# Side-chain swaps in a nanobody against a DUF861 protein

The target is a DUF861 domain-containing protein from Pseudomonadota.

Target sequence: MAIENLKGAAAIPSDALEDRGTVDIPLSDPPCTLRGLTKAIVGRDDVQTGVWECSPGRFRRNNPHGEFMHFLSGECTFTSDEGEVLNIQGGDTLFFSPNTEGVWDVHTTVRKVYVLV

Starting nanobody (both chains are numbered sequentially): QVQLQESGGGLVQAGGSLRLSCAKSGRRVIIFKIGWFRQAPGKEREFVAAIRLIGDRTNYADSVKGRFTILRDKGMNTAYLQMNSLEPEDTAVYYCAADRKETSNLYAYDFWGQGTQVTVSS

The predicted pose of the binder on its target:
């Protein structure tokens, strides 16, 4: 088993992240844009990790897999379909169970490291 | 190892319906897209339908729009292809496929099933 290292995740220039287009269900115009870096773990197709970056705006998103998130920078609000409201900023850590759905409102560009489980 | 297994194929008369299932077996795998392709004898494999798990966004080949529906079961990790108003031209081996990456490319997949025969008689 090899070690996967996301060295300096907060310091990676945005243009070094892969362009991933726009969010799937935008609620604002222009739509949020996504950039990211995915790390596969050798021998573990049941997990993924990486960096995710999202520009300001609003969008709807479901999380089909469980997701551990640590936000490195930026500010956003997540409102779940059950009405729970989370105000999120750099330094915050979240865990979403599979099939969590709701609305993201990104106030300043956010960047997170994540593990899908 | 991840294995995809199609089921639900068979013989049906024109105008009939079939529902194909695609089940993952083996280790749990992180996927973001499930697709269906088909291959008739002597022809190249062609795209039929895909569903992206984020947003449940679907895409269909023009030849099947309005007749086929791709669905997934969020809790059971199973995908389906509902095929209505079947025509003899739909006769083919149908394959499901899954992709591990959050990308918009509808034609790139990491895992493929072995296929199930669908035969539509006139």
């Amino acid at each position: 088993m090899a070690i996967e290292n996301l060295k300096g995740a907060a310091a990676i220039p945005s243009d070094a992240l892969e362009d991933r287009g726009t969010v799937d269900i935008p609620l604002s115009d222009p739509p949020c844009t996504l950039r990211g870096l995915t790390k596969a773990i050798v021998g573990r197709d049941d997990v993924q990790t990486g960096v995710w970056e999202c520009s300001p705006g609003r969008f709807r998103r479901n999380n089909p897999h469980g997701e551990f998130m640590h936000f490195l920078s930026g500010e956003c609000t997540f409102t779940s379909d059950e009405g729970e409201v989370l105000n999120i900023q750099g330094g915050d850590t979240l865990f979403f169970s599979p099939n969590t759905e709701g609305v993201w409102d990104v106030h300043t560009t956010v960047r997170k490291v994540y593990v899908l489980v | 190892q991840v294995q995809l297994q199609e089921s639900g194929g068979g013989l049906v008369q024109a105008g009939g319906s079939l529902r194909l299932s695609c089940a993952k077996s083996g280790r749990r795998v992180i996927i973001f897209k499930i697709g269906w392709f088909r291959q008739a004898p002597g022809k190249e494999r062609e795209f039929v339908a895909a569903i992206r798990l984020i947003g449940d966004r679907t895409n269909y080949a023009d030849s099947v729009k309005g007749r086929f529906t791709i669905l997934r079961d969020k809790g059971m990790n199973t995908a389906y292809l509902q095929m209505n108003s079947l025509e003899p031209e739909d006769t083919a081996v149908y394959y499901c496929a899954a992709d591990r990456k959050e990308t918009s490319n509808l034609y790139a997949y990491d895992f493929w099933g072995q296929g199930t025969q669908v035969t539509v008689s006139s």

Every structure and outcome here is a computed prediction, and none rests on a binding measurement.

## R28Y and I30Y

In CDR1 of the starting design, our first baseline, R28 hydrogen-bonds to the backbone of target D46 and V117. I30 makes a backbone bond with target D45 and nestles among D46, V47, Q48, H65, L116 and V117. What happens to binding when both become tyrosine?

Prediction: It likely drops sharply. Y28 bonds to target D46 and H65, but Y30 loses target D45 and Q48, and neighbouring I31 and F32 each shed a contact. The added bulk probably displaces the loop.

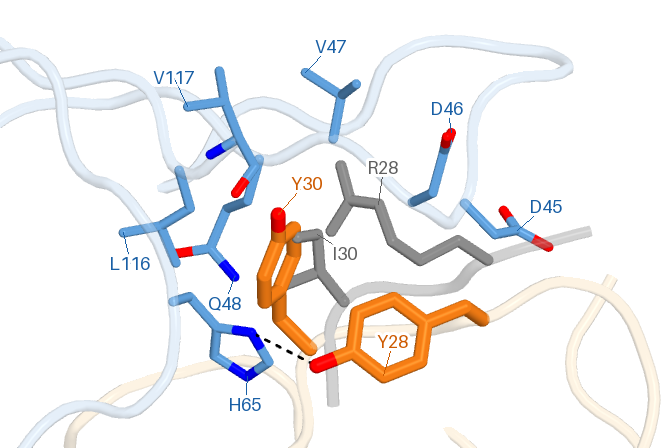
I30Y and R28Y near target D45, H65 and V117, with old side chains gray, new ones orange and target residues blue. These views use one predicted model apiece and draw its polar contacts as dashes; only those that persist from model to model count as bonds in the text.

## F32I and R100H

F32 in CDR1 lies against target P64, H65 and L116. R100 in CDR3 salt-bridges target D45, and its backbone bonds to Q48. Is this pair of swaps neutral for binding?

Prediction: No, it's detrimental. I32 reaches only target Q48, and H100 loses the salt bridge. Isoleucine probably cannot cover the surface a ring does, while histidine is shorter than arginine and mostly uncharged.

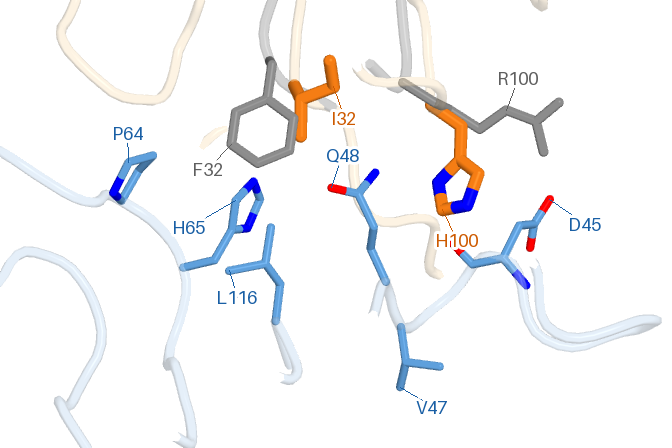
R100H and F32I beside target D45, Q48, P64 and L116.

## I30S and R52H

I30 fills the hollow by target V47 and L116, while R52 in CDR2 salt-bridges target D24. With serine and histidine there, is binding tightened or loosened?

Prediction: Greatly loosened, by the look of it. No reliable bound arrangement emerges, so new contacts cannot be read. Losing a hydrophobic anchor and a charge pair together may be too much.

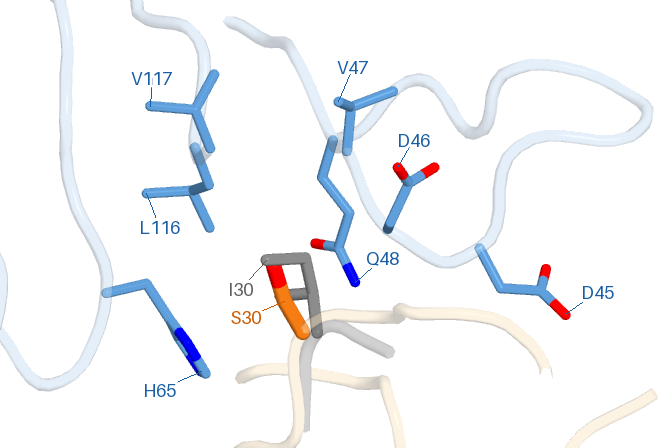
I30S, overlaid on the baseline pose, near target V47, Q48 and L116.

## V29I, I30V and R57Q

V29 in CDR1 rests on target D45, I30 reaches as far as target V117, and R57 in CDR2 bonds to the backbone of target D24. What happens to binding in this variant?

Prediction: It likely goes down. I29 keeps its contact and Q57 leans on target D24 and I25, but V30 falls short of V117. A less well-filled hollow is one possible cause.

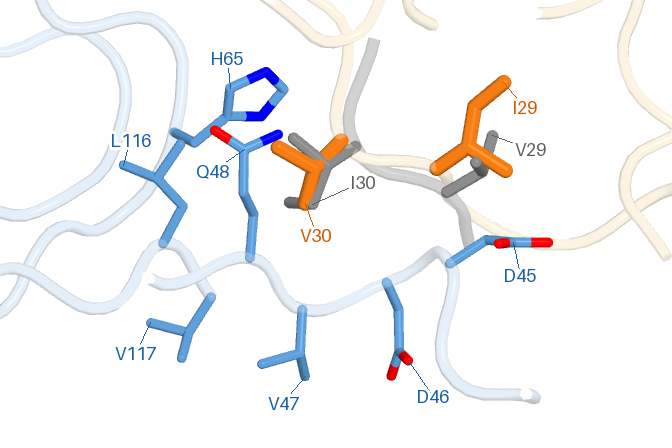
I30V and V29I by target D45, L116 and V117.

## R28H and G55I

R28 holds the backbone of target D46 and V117, and the backbone of G55, in CDR2, bonds to target N62. Are these swaps neutral for binding?

Prediction: No, they're strongly detrimental. H28 only grazes the target, I55 meets target D24 and I25, and the nanobody shifts, costing CDR1 several contacts. A branched side chain may crowd position 55.

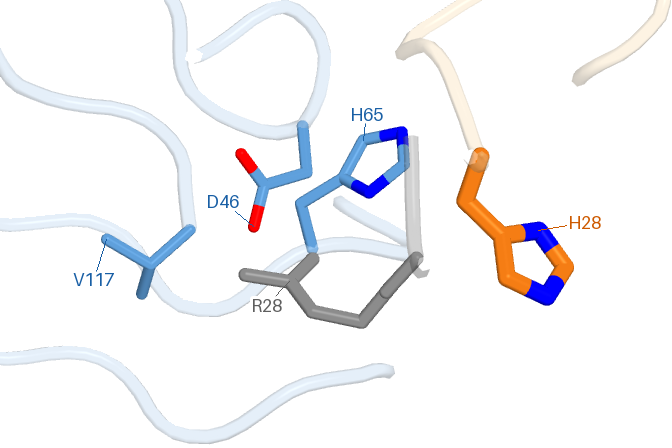
R28H with target D46, H65 and V117.

## R57H and F111N

R57 bonds to the backbone of target D24, while F111 in CDR3 just brushes target D45. Do these swaps tighten or loosen binding?

Prediction: They appear to loosen it. H57 hardly reaches target D24, N111 has no lasting contact, and F32 slips off target P64 and H65. Both replacements may be too short to preserve the fit.

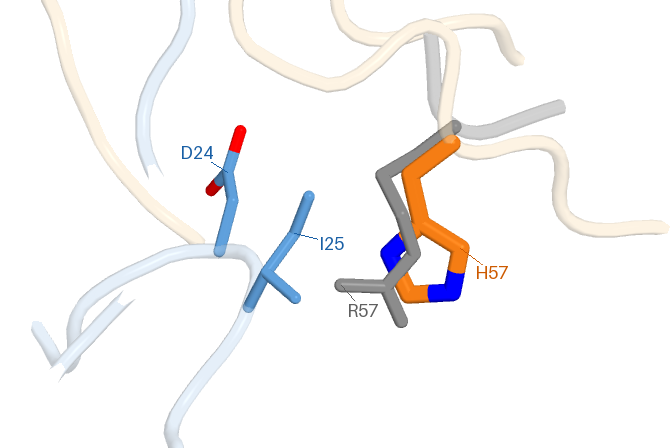
R57H near target D24 and I25.

## I31L, R57F and R100Q

The backbone of I31, in CDR1, bonds to target H65. R57 and R100 engage target D24 and D45 respectively. What happens to binding when all three change?

Prediction: It likely falls a long way. L31 keeps the backbone bond, but F57 finds no stable partner and Q100 lets go of target D45. Removing two positive charges facing aspartates is a plausible cause.

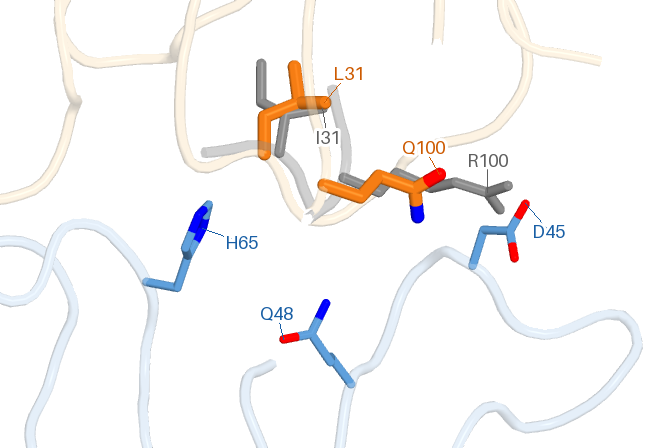
R100Q and I31L with target D45, Q48 and H65.

## R28Q, I31F and R52K

R28 bonds to target D46 and V117, I31 to target H65, and R52 pairs with target D24. Is this triple swap neutral for binding?

Prediction: Yes, roughly neutral, and the baseline stays. Q28 and F31 bond through their backbones to target D46 and H65, and K52 keeps the salt bridge. Backbone bonds can survive a change of side chain, and lysine preserves the charge, which probably explains the tolerance.

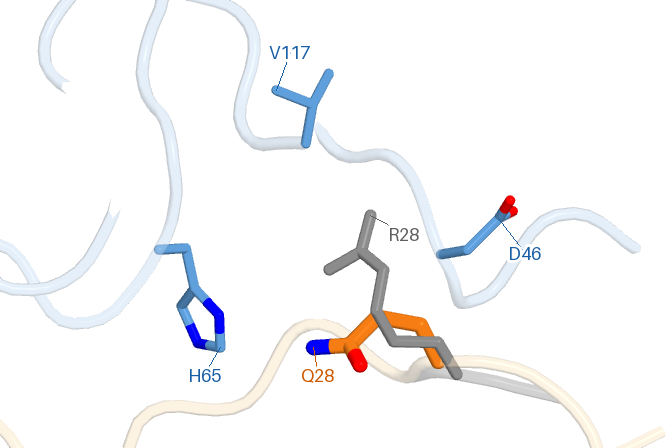
R28Q beside target D46, H65 and V117.

## R27G and G55D

R27 in CDR1 salt-bridges target D46 and bonds to the backbone of G43, though it sits near the like-charged R44. G55 bonds to target N62. Is binding tightened or loosened here?

Prediction: Much loosened, it seems. The model settles on no dependable pose. The new aspartate may repel target D24, while glycine removes a salt bridge and makes CDR1 floppier.

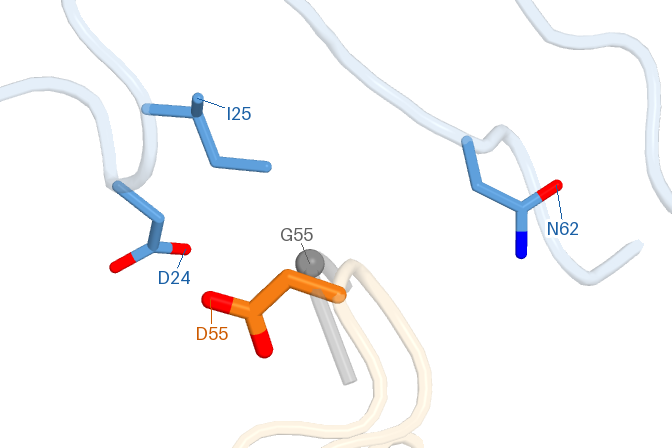
G55D near target D24, I25 and N62.

## G55S and F111Y

G55 offers target N62 only its backbone, and F111 skims target D45. What happens to binding when each gains a hydroxyl?

Prediction: It likely goes up, and this variant becomes the baseline. S55 hydrogen-bonds to target D24, Y111 does so to target D45, and I54 gains a backbone bond with target N62. Hydroxyls are good donors to carboxylates, so either swap could be responsible.

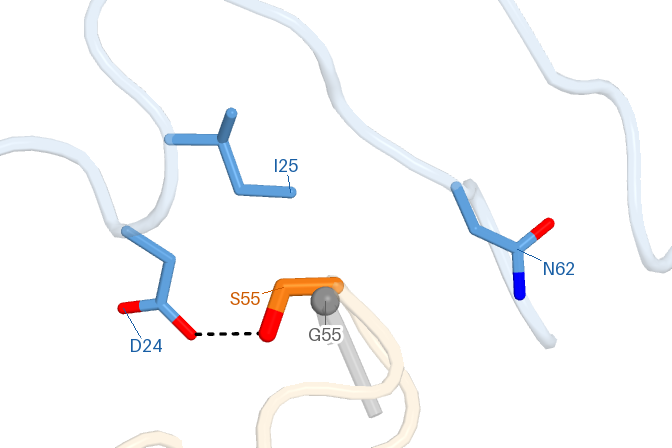
G55S with target D24, I25 and N62.

## R28L, I30L and F32A

In the new baseline, R28 grips target D46 and V117, I30 occupies its hollow, and F32 covers target P64, H65 and L116. Are these swaps neutral for binding?

Prediction: No, they're detrimental. L30 keeps the isoleucine's contacts and adds target V117, but L28 scarcely meets the target and A32 loses steady contact. That points to the lost ring or the lost hydrogen bonds.

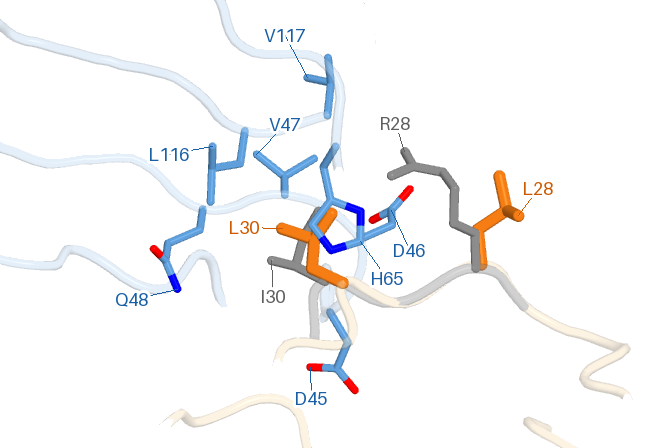
I30L and R28L around target D46, V47 and V117.

## S55L and E102Y

S55 bonds to target D24, and E102 in CDR3 salt-bridges target R61. With leucine and tyrosine, is binding tightened or loosened?

Prediction: Loosened considerably, by the look of it. L55 spreads over target I25, R60, R61, N62 and E101, and Y102 bonds to target D24. The salt bridge disappears, as does I54's backbone bond with target N62. The extra surface probably cannot repay those losses.

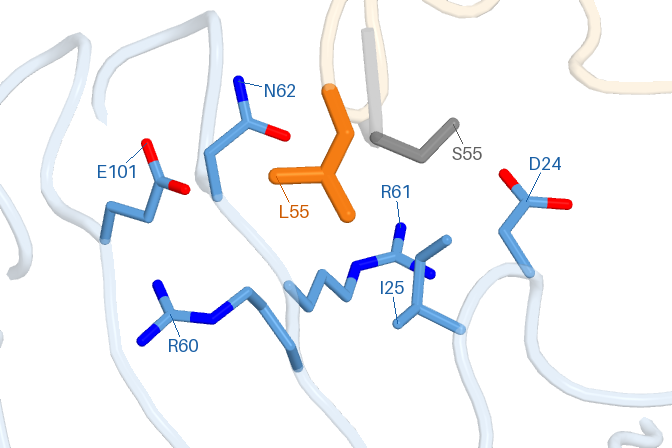
S55L among target I25, R60, R61 and N62.

## F32W and R100Y

F32 lies on target P64, H65 and L116, and R100 now rests against target D45. What happens to binding with these aromatic replacements?

Prediction: It likely declines. W32 gains a hydrogen bond to target Q48 but leaves H65, and Y100 leaves target D45 to lean on Q48. Tryptophan may be oversized, and tyrosine brings no charge to an acidic loop.

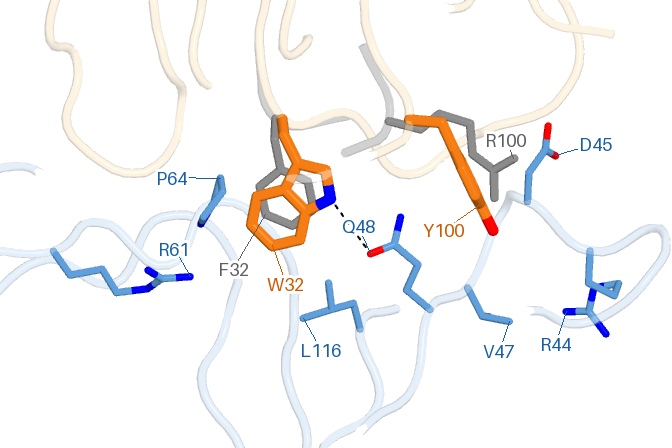
F32W and R100Y near target D45, Q48, P64 and L116.

## I30V and L53P

I30 touches target H65 at the edge of its hollow. L53 in CDR2 meets target P64 and makes a backbone bond to N62. Are these swaps neutral for binding?

Prediction: No, they're unfavorable. P53 keeps both contacts, but V30 loses target H65 and F32 loses target P64 and H65. Either the smaller anchor or the stiffer proline might unsettle the fit.

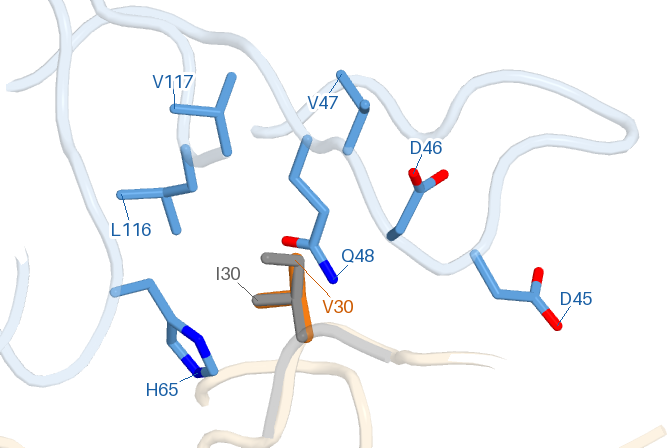
I30V with target V47, H65 and L116.

## L53G and R57L

L53 engages target N62 and P64. R57 lies along target D24 and I25, bonding to the former's backbone. Do these swaps tighten or loosen binding?

Prediction: They seem to loosen it. G53 all but leaves the target, and L57 touches target D24 without a hydrogen bond. CDR2 probably gives up too much, despite new CDR3 contacts.

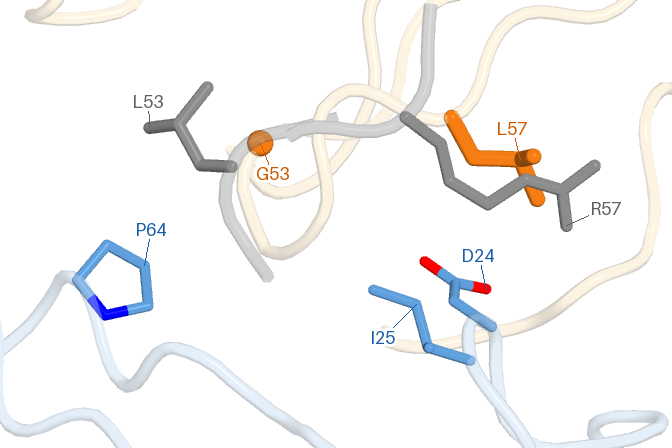
R57L and L53G near target D24, I25 and P64.

## V29I, I54T and S55G

V29 rests on target D45. In CDR2, I54 sits against target D24, R61 and P64, and S55 bonds to D24. What happens to binding in this variant?

Prediction: It likely rises, giving a new baseline. I29 stays on target D45. T54 bonds to target D24 through both side chain and backbone, and the restored G55 adds a backbone bond. A hydroxyl plausibly suits this aspartate better than a hydrocarbon does, though no swap is isolated.

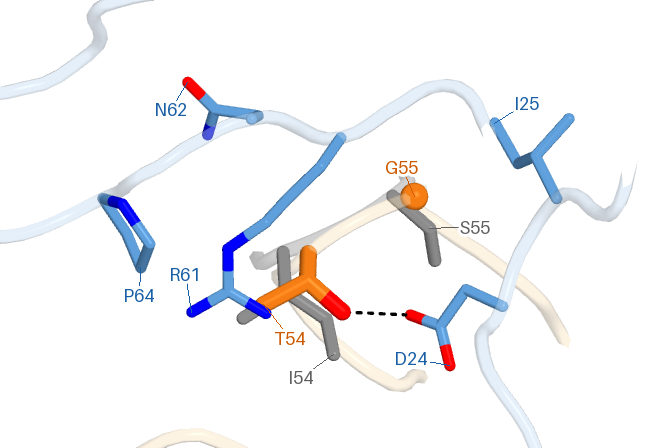
I54T and S55G with target D24, R61 and N62.

## T54K, D56G and Y111F

T54 bonds to target D24, D56 in CDR2 only brushes it, and Y111 bonds to target D45. Is this set of swaps neutral for binding?

Prediction: No, it's highly detrimental. Both hydroxyl bonds vanish, G56 has no stable contact, and K54 lands near the positive target R61. Repulsion probably compounds the lost bonds.

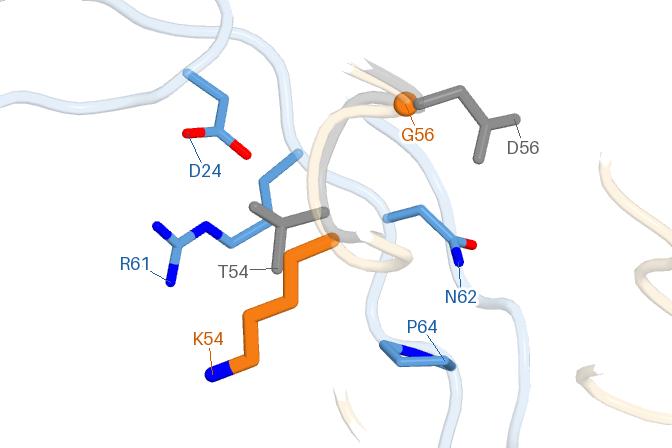
T54K and D56G beside target D24, R61 and N62.

## T54Y and R57K

T54 and R57 both hydrogen-bond to target D24. With tyrosine and lysine, is binding tightened or loosened?

Prediction: Loosened, apparently. Neither replacement bonds to target D24. Y54 lies along target R61, N63, P64 and H65, while F32 loses the latter two. The long ring seems to carry its hydroxyl away from the aspartate and may compete with F32.

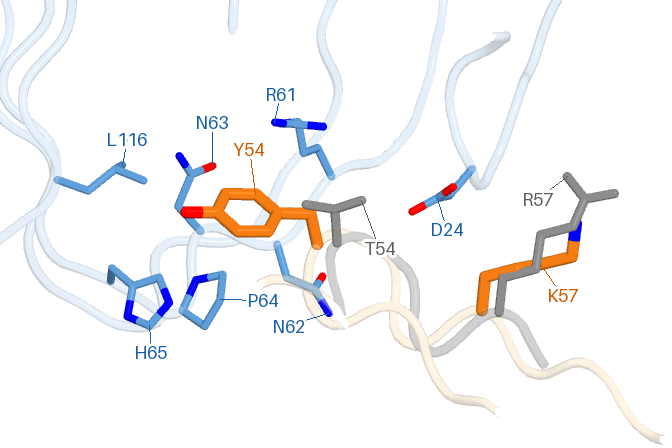
T54Y and R57K near target D24, R61, P64 and H65.

## F32Y and R57N

F32 covers target P64, H65 and L116, and R57 bonds to the backbone of target D24. What happens to binding in this variant?

Prediction: It likely goes up, and both swaps are kept. Y32 retains the ring's contacts, N57 settles against target I25, and R52 trades its salt bridge with target D24 for a bond to the T22 backbone. These contacts do not clearly explain the gain.

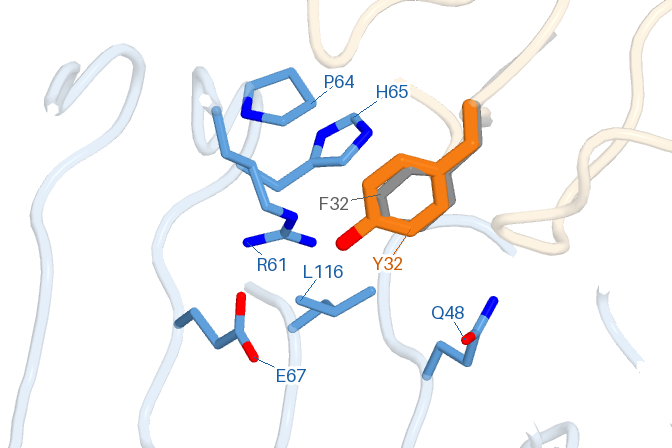
F32Y among target Q48, P64, H65, E67 and L116.

## What the predictions favor

This last variant is the best overall. It carries V29I, F32Y, I54T, R57N and F111Y, and is predicted to bind far better than the start, with a confidently modelled interface.

Final sequence: QVQLQESGGGLVQAGGSLRLSCAKSGRRIIIYKIGWFRQAPGKEREFVAAIRLTGDNTNYADSVKGRFTILRDKGMNTAYLQMNSLEPEDTAVYYCAADRKETSNLYAYDYWGQGTQVTVSS

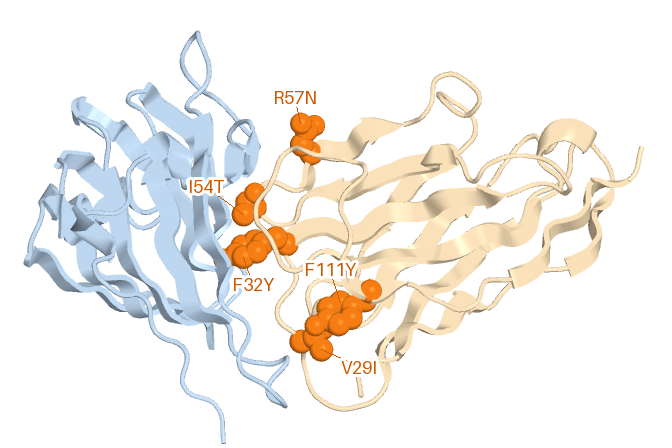
The final complex, with the target pale blue, the binder pale orange and the changed side chains as orange spheres.

Because swaps always come in groups, the lessons for single positions are inferences. In CDR1, the predictions favor isoleucine at 30, in the hollow by target V47 and L116, and phenylalanine or tyrosine at 32, over target P64 and H65. Position 31 works through its backbone and seems more tolerant.

The target's aspartates appear to want hydrogen-bond donors and positive charge. Binder T54 and the backbone of G55 and D56 serve target D24, while binder Y111, R100 and R27 face target D45 and D46. Binder E102 supplies the opposite charge for target R61.

The predictions argue against resizing the anchor at 30, removing or enlarging the ring at 32, and giving up R100. They also disfavor lysine or tyrosine at 54 and anything bulky or acidic at 55, where glycine or serine fits.